# Reshaping a nanobody interface on methionine synthase

The target was the B12-binding domain of human methionine synthase. Its binding site combined a largely hydrophobic helical face with a neighbouring strand.

Target sequence: QGTIVLATVKGDVHDIGKNIVGVVLGCNNFRVIDLGVMTPCDKILKAALDHKADIIGLSGLITPSLDEMIFVAKEMERLAIRIPLLIGGATTSKTHTAVKIAPRYSAPVIHVLDASKSVVVCSQLLDENLKDEYFE

Starting nanobody sequence: EVQLVESGGGLVQPGGSLRLSCAASGFTFDGGAMSWVRQAPGKGLEWVATILGSGDESDYVDSVKGRFTISRDNAKKSLYLQMNSLRAEDTAVYYCARKDGNRYGKIYRGQGTLVTVSS

Computed backbone of the complex, before any changes:
Amino acid sequence: QGTIVLATVKGDVHDIGKNIVGVVLGCNNFRVIDLGVMTPCDKILKAALDHKADIIGLSGLITPSLDEMIFVAKEMERLAIRIPLLIGGATTSKTHTAVKIAPRYSAPVIHVLDASKSVVVCSQLLDENLKDEYFE
Amino acid sequence: EVQLVESGGGLVQPGGSLRLSCAASGFTFDGGAMSWVRQAPGKGLEWVATILGSGDESDYVDSVKGRFTISRDNAKKSLYLQMNSLRAEDTAVYYCARKDGNRYGKIYRGQGTLVTVSS
């Protein structure tokens, strides 16, 4: 029901979590655009805009990936992009998301520890986005 | 034409074991990750386990870690899920699943195989 762009961030090749999210979402009728691994910020954002993504999901397992996720969020804020972000990967946490990423980005940033919960999170985000459009 | 056919489900008592199989055809099996997902009655799809194309990395939902083992045999184009110490909450239709490629692919899954855990 929505379009979701998934990517493992620049400098990271670990994609088992991204694959899990992609399978679960695809089985639940989301349109999933999987950009693969080592995806630089500009490619992520271009794909999201080109495909009119409703949600962007970022994954990574290494410490530099945490910094890249922050960079992506800062670039989205700078460019006035307001697409919700999902943050995943074994090295991420609700604390990292709340302290490091969410303050740099004015749209929703949700940490997804359990990839099987991604359907509920994405469905809720899409519903909230539609409500916001109605009241503008 | 991509086909995924699950088998091995059945009725089992709590604490029992089952081994699920998924026969795959119509695509390059050893090039991509494969997953098991399940759907309990009246619930949405829950991811259970994923294994990478090489078989060298796998991961599981916390509720099945230590009890379930995902494996694959690339020569036989088959995916397996060994389920031990089954619990009533494991009752579900189990599906094997795969994305088609790594760009704008569709998700393929079979018709599923029913696992019922009941005393």

Numbering runs sequentially along each chain, without an antibody scheme. The helical face included target I16, N19, I20, G22, V23, V24, G26 and C27, and the strand ran from target R31 to D34, with H51 nearby. Below, residues belong to the binder unless marked as the target's.

All structures and binding outcomes were predictions, and none was checked by experiment. Each round mutated the baseline, the best design up to that point, and was judged against it.

## Round 1: S58->T/K99->E/Y104->N

The predicted verdict on S58->T/K99->E/Y104->N was reduced binding. In CDR3, K99 had formed a salt bridge with target D34 and a hydrogen bond with target N19, while Y104 had lain against target I33 and H51. The mutant could not be placed reliably. Glutamate may have repelled target D34, though the other mutations could also have contributed.

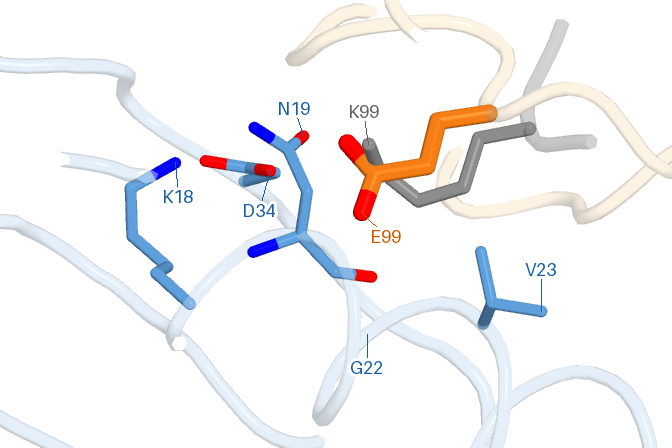
K99->E is shown near target N19, G22 and D34, with the old side chain gray, the new one orange and target residues blue. Only one of the repeated predictions is pictured each time, with dashes for its possible hydrogen bonds; some don't hold up in repeat predictions, and the text doesn't count them.

## Round 2: Y104->L/I107->N

Introducing Y104->L/I107->N decreased the binder's predicted affinity. Leucine could not reproduce the tyrosine's hydrogen bond to target H51, and asparagine put a polar amide where I107 had covered target G26. Either CDR3 change might have been costly, but no dependable model of the complex emerged. The starting design remained the baseline.

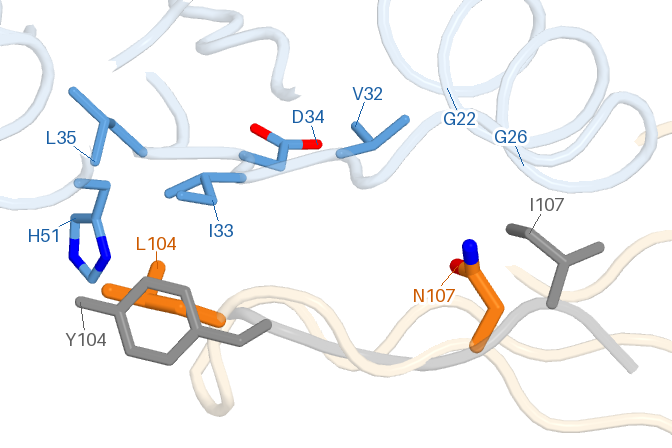
Y104->L/I107->N is shown with target G26, I33 and H51.

## Round 3: L52->N/K99->L

With L52->N/K99->L, computed affinity rose, and both mutations entered the baseline. L99 gave up the lysine's salt bridge and hydrogen bond but rested against target G22, V32 and D34, while I107 gained contact with target V23. In CDR2, N52 only grazed target I16, which leucine had contacted more fully. Nonpolar packing between helix and strand plausibly outweighed the lost charge pair, although neither mutation was tested alone.

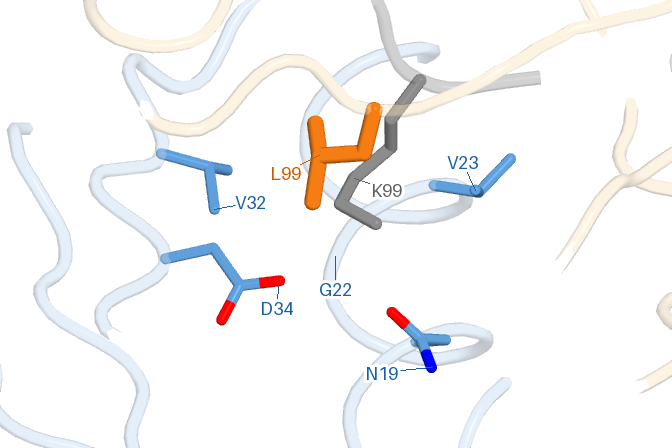
K99->L is shown among target G22, V32 and D34.

## Round 4: S35->Y/Y104->E

Put simply, S35->Y/Y104->E was predicted to make the binder stick far less tightly, and the pair was discarded. The small CDR1 residue S35 had sat directly against target V23, so tyrosine may have crowded the helix. Glutamate also removed the ring that had met target H51. Without a trustworthy bound structure, the cause stayed uncertain.

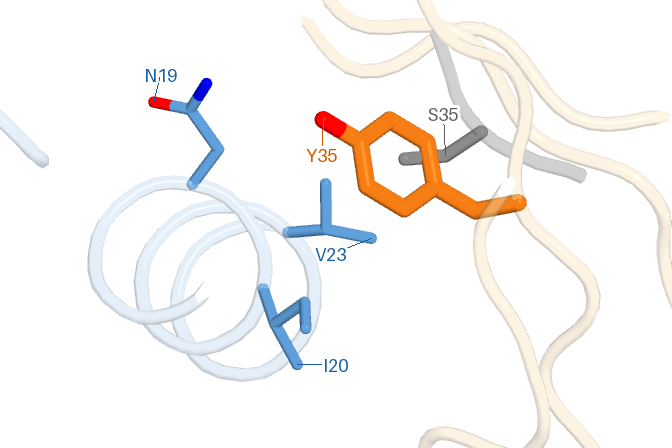
S35->Y is shown beside target N19, I20 and V23.

## Round 5: Y104->D/I107->L

Engineering in Y104->D/I107->L gave the target a much tighter predicted partner, which became the baseline. L107 met the same target residues as isoleucine: V23, G26 and C27. D104 lost the packing against target H51 and only brushed target R31, while E57 moved near the like-charged target D15. Leucine's branching may have fitted the helix better, and aspartate may have complemented the arginine, but the contacts did not explain so large a gain.

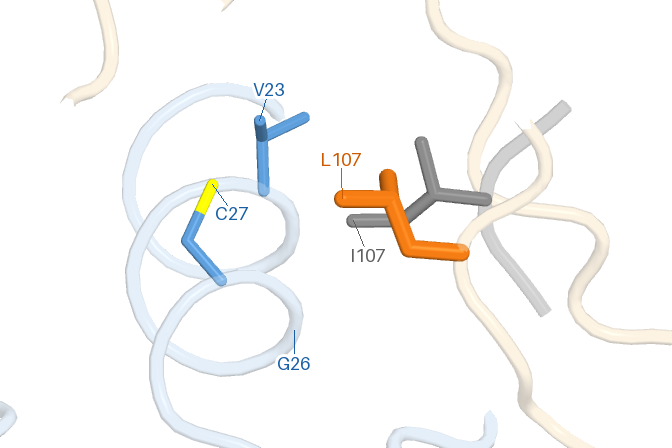
I107->L is shown against target V23, G26 and C27.

## Round 6: A33->Q/R103->H

The computed verdict on A33->Q/R103->H was essentially unchanged binding, so the baseline stood. In CDR1, Q33 kept alanine's contact with target N19 and added a hydrogen bond, and D100 bonded to the backbone of target D34. However, H103 lost arginine's faint contacts and E57 left target I16. The extra hydrogen bonds came with no net benefit.

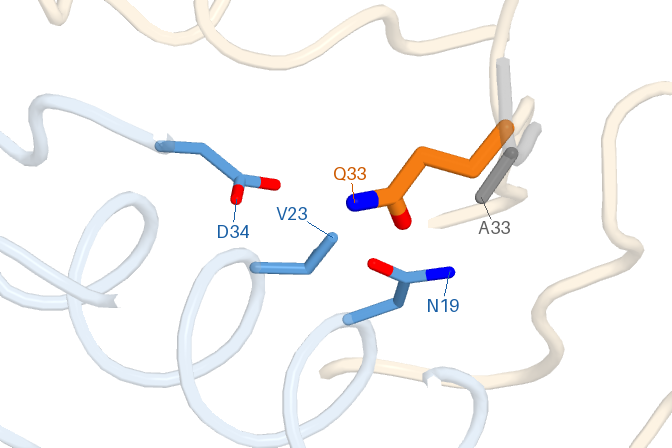
A33->Q is shown with target N19, V23 and D34.

## Round 7: G31->D/N102->D/R103->E

Introducing G31->D/N102->D/R103->E left predicted affinity about the same, and none was kept. Position 31 in CDR1 made no lasting contact in either form. In CDR3, D102 came to skim target D34, and E103 skimmed target R31, as arginine had. Such peripheral placement may explain why the added negative charge mattered little.

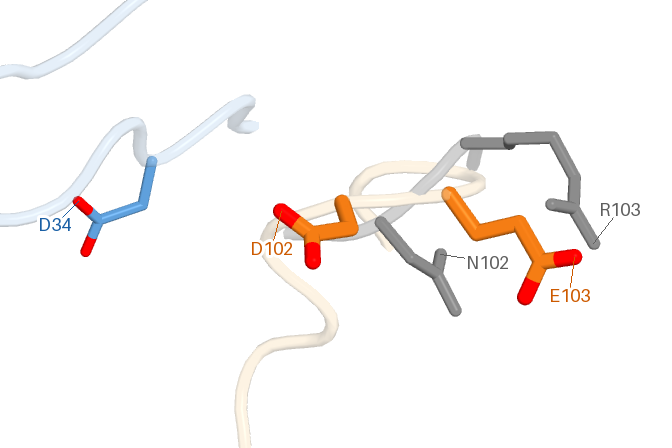
N102->D/R103->E is shown near target D34.

## Round 8: N102->D/R103->E

With N102->D/R103->E alone, the binder roughly kept its modelled affinity, and the baseline held. D102 lightly touched target D34, L35 and H51, while E103 retained arginine's marginal contacts with target R31 and H51. Comparison with round 7 suggested that G31->D had contributed little.

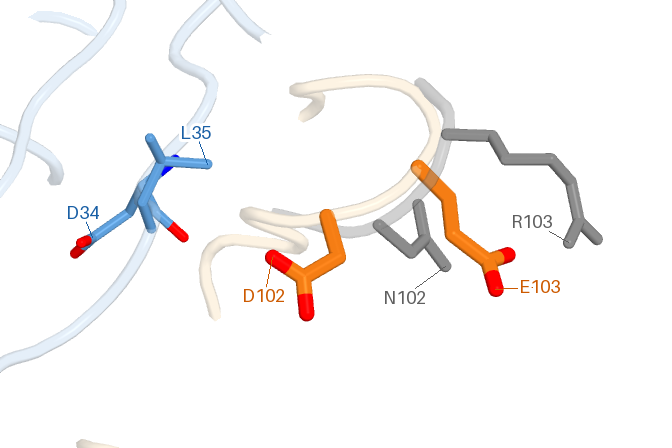
N102->D/R103->E is shown with target D34 and L35.

## Round 9: T50->D/N102->Q

T50->D/N102->Q was expected to make the binder stick less tightly and was dropped. In CDR2, D50 still lay against target I20, but E57 lost its packing with target I16. Q102 only grazed target D34. A carboxylate is costly to strip of water, so placing one against isoleucine was a plausible source of the loss.

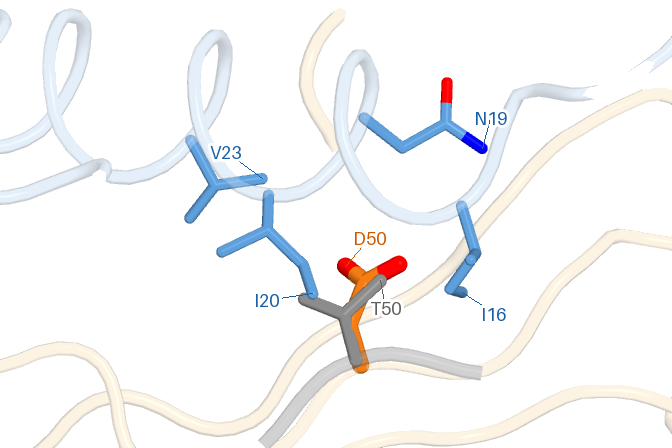
T50->D is shown facing target I16, N19 and I20.

## Round 10: L99->V/N102->V

Once L99->V/N102->V was built in, the target had a predicted partner of about equal strength. V99 retained contact with target V32 and exchanged target G22 for V23, while V102 just reached target D34. Position 99 seemed to accept a smaller hydrophobic side chain, but the baseline kept leucine and asparagine.

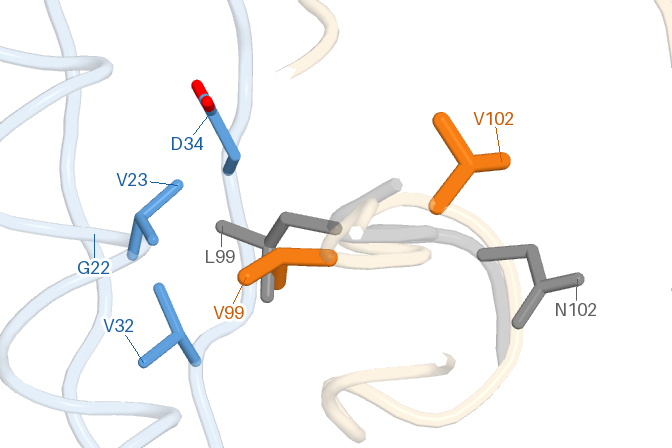
L99->V/N102->V is shown with target G22, V23, V32 and D34.

## Round 11: G32->Y/N102->D/R103->E

For G32->Y/N102->D/R103->E, the predicted verdict was reduced binding, and the baseline stayed. E103 gained a backbone hydrogen bond with target R31 and leaned on target H51. Meanwhile, L99 traded target V32 for V23, and L107 lost target G26. Only G32->Y distinguished this variant from round 8. Since neither residue at this CDR1 position held the target, tyrosine's cost in this combination was presumably indirect.

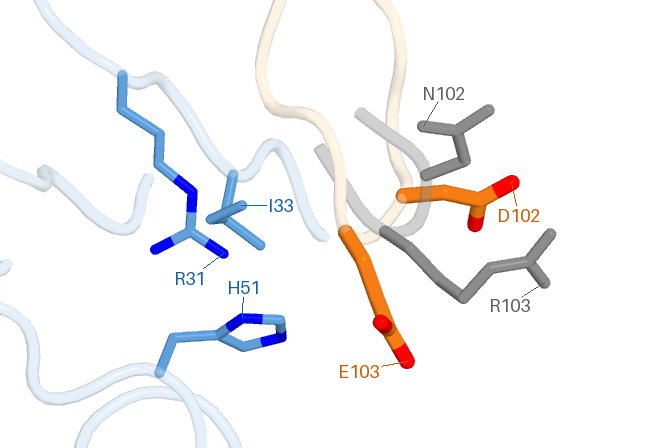
N102->D/R103->E is shown beside target R31, I33 and H51.

## Round 12: G105->W/L107->E

Introducing G105->W/L107->E left computed affinity about level, and the pair was not retained. G105 had shared a backbone hydrogen bond with target V32. W105 instead covered target V23, G26 and C27, the patch formerly occupied by L107, while E107 formed a salt bridge with target R31. Tryptophan apparently took over leucine's hydrophobic role.

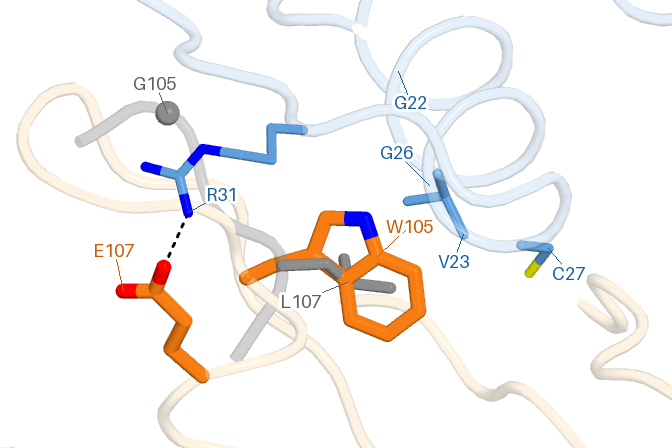
G105->W/L107->E is shown with target V23, G26, C27 and R31, the old binder overlaid on the new pose.

## Round 13: N102->D/R103->E/K106->R

Carrying N102->D/R103->E/K106->R, the binder kept roughly the same predicted affinity, leaving the baseline in place. E103 went beyond arginine's light contacts, making a backbone hydrogen bond with target R31 and a hydrogen bond with target H51. Positions 102 and 106 stayed disengaged. Set beside round 8, the charge-preserving K106->R appeared neutral.

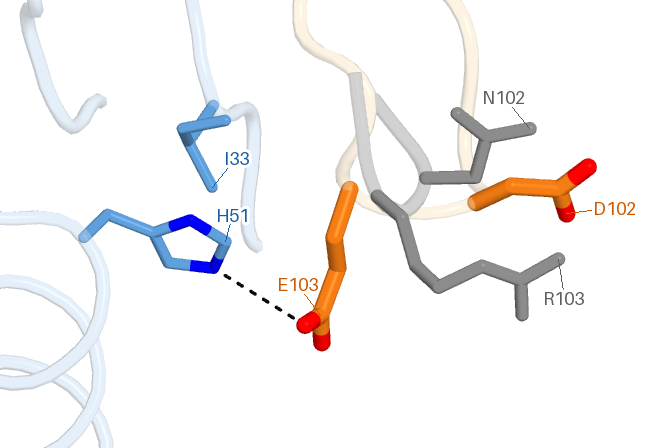
N102->D/R103->E is shown near target I33 and H51.

## Round 14: T50->V/N52->K/R103->L

In short, T50->V/N52->K/R103->L loosened the binder's predicted grip and was set aside. V50 kept target I20 and added target I16. K52 replaced asparagine's glancing contacts with a salt bridge to target D15 and packing against target I16, while L103 lost touch with the target. These mostly favorable-looking contacts did not account for the decline.

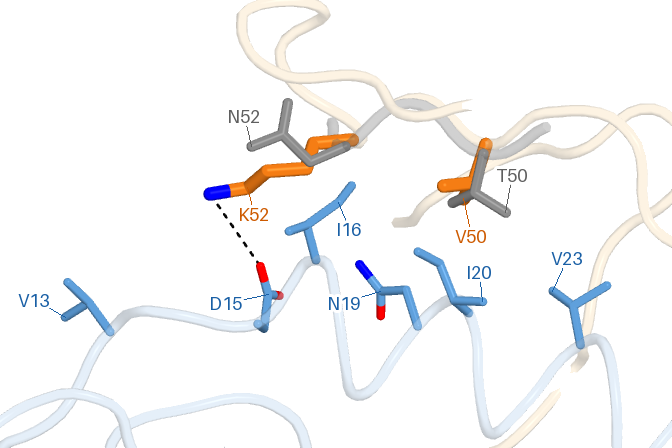
T50->V/N52->K is shown with target D15, I16 and I20.

## Round 15: S58->H/L107->I

Engineering in S58->H/L107->I gave the target a looser predicted partner, which was not kept. Position 58 in CDR2 still grazed target I16, and I107 still met target V23, G26 and C27. In the framework, however, V37 lost target C27 and W47 lost target V23. Together with round 5, this suggested that leucine seated the binder better than isoleucine, though both comparisons included a second mutation.

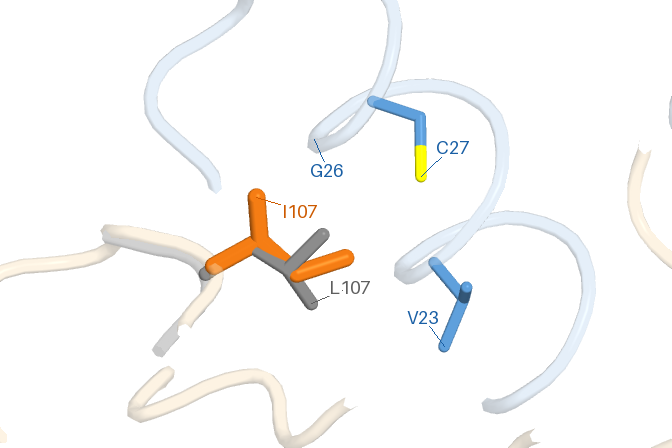
L107->I is shown against target V23, G26 and C27.

## Round 16: G32->Y/D100->S/R103->E

The computed verdict on G32->Y/D100->S/R103->E was improved binding, and all three joined the baseline. Y32 remained off the target, S100 newly brushed target V32, and E103 lightly touched target I33 and H51. The larger changes lay nearby: L99 added target V23 and D34, and N102 settled against target L35, although L107 lost target C27.

The weaker round 11 variant had also carried Y32 and E103, but with aspartates at 100 and 102. Neutral residues there may have let CDR3 settle beside the acidic target D34.

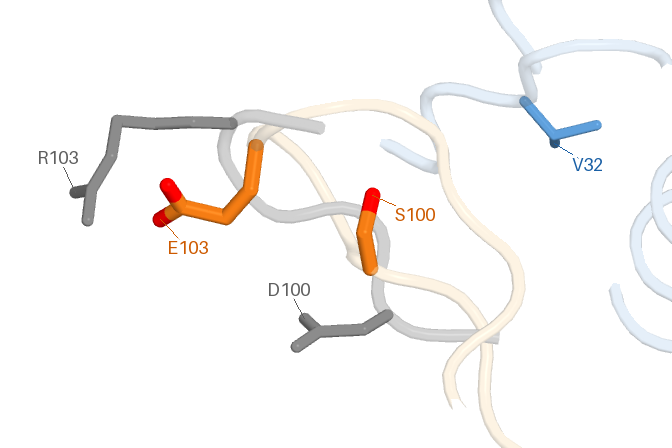
D100->S/R103->E is shown with target V32.

## Round 17: N52->L/L99->E/S100->D

Introducing N52->L/L99->E/S100->D sharply decreased predicted affinity, and the baseline was retained. L99 had contacted target G22, V23, V32 and D34, whereas N52 and S100 had made only slight contacts. The mutant's placement was unreliable. Echoing round 1, a likely difficulty was negative charge in a mostly nonpolar spot bordering target D34.

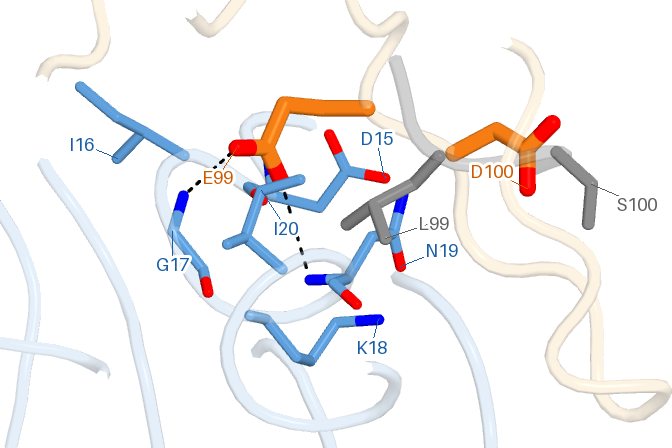
L99->E/S100->D is shown with target D15 through I20, the old binder overlaid on the new pose.

## Round 18: N52->W/N102->V/D104->L

With N52->W/N102->V/D104->L, modelled affinity fell steeply, and the set was rejected. W52 reached target H14 and I16, hydrogen bonding to the histidine. V102 kept target I33 and a bond to target H51, now through backbone, but lost target L35. L104 lacked aspartate's backbone hydrogen bond to target R31, G101 lost its backbone pairing with target D34, and L99 left target V32. A weaker hold on the strand probably outweighed the CDR2 gains.

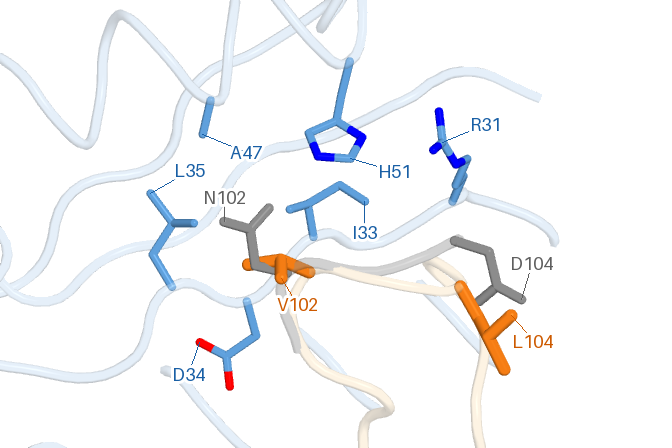
N102->V/D104->L is shown with target R31, I33, L35 and H51.

## Round 19: E103->Y/L107->M

Put simply, E103->Y/L107->M was predicted to leave the binder sticking much as before, and neither was adopted. M107 preserved leucine's contact with target V23, as might suit another flexible nonpolar chain. Y103 made a backbone hydrogen bond with target H51, and S100 bonded to the backbone of target V32. Perhaps offsetting this, D104 lost its bond to target R31, and K106 approached that same positive residue.

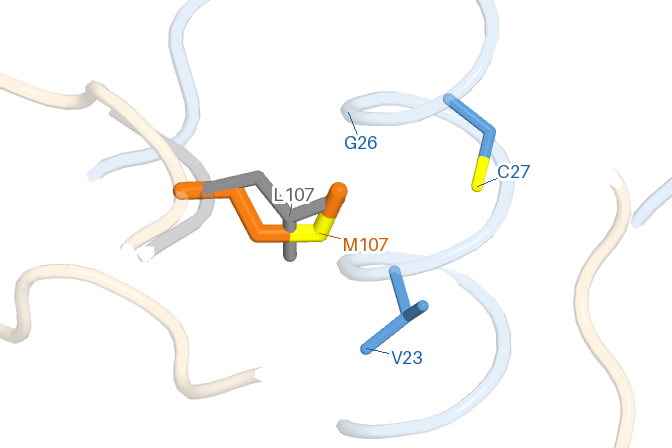
L107->M is shown beside target V23, G26 and C27.

## The final design and the target's preferences

The best design came from round 16 and was predicted to bind far better than the start. It carried G32->Y/L52->N/K99->L/D100->S/R103->E/Y104->D/I107->L.

Final sequence: EVQLVESGGGLVQPGGSLRLSCAASGFTFDGYAMSWVRQAPGKGLEWVATINGSGDESDYVDSVKGRFTISRDNAKKSLYLQMNSLRAEDTAVYYCARLSGNEDGKLYRGQGTLVTVSS

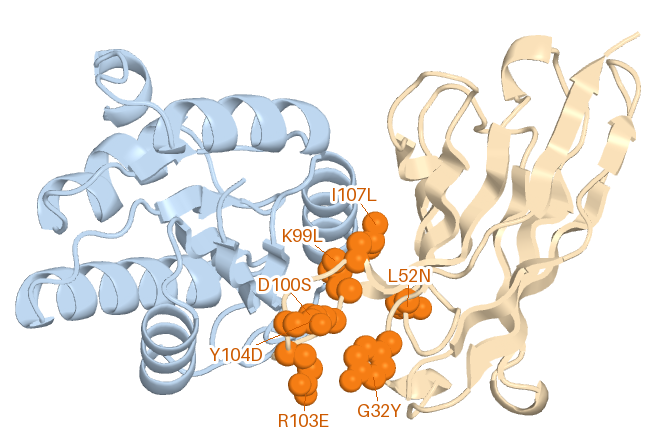
The final complex is shown with the target pale blue, the binder pale orange and side chains differing from the start as orange spheres.

The predictions favored close, largely nonpolar coverage of the target helix. Framework V37 and L45 met target C27, W47 covered target I20, V23 and V24, and T50 met target I16 and I20, flanked by E57 and D59. Small residues fitted against target N19 and V23 at positions 33 and 35, although 33 also tolerated glutamine. Position 99 did best with leucine or valine, and 107 with leucine or methionine. Glutamate at 107 was tolerated when W105 covered the helix instead.

Along the target strand, the predictions favored backbone hydrogen bonds from G101 to target D34, G105 to target V32 and D104 to target R31. The best design paired these with neutral, polar S100 and N102, the latter contacting target I33, L35 and H51. Position 103 accepted varied side chains.

Changes to avoid, inferred from combined mutations, were acids at 50 or 99, a bulky ring at 35, and anything that pulled CDR3 off the strand. An added salt bridge or hydrogen bond was no assurance of stronger predicted binding.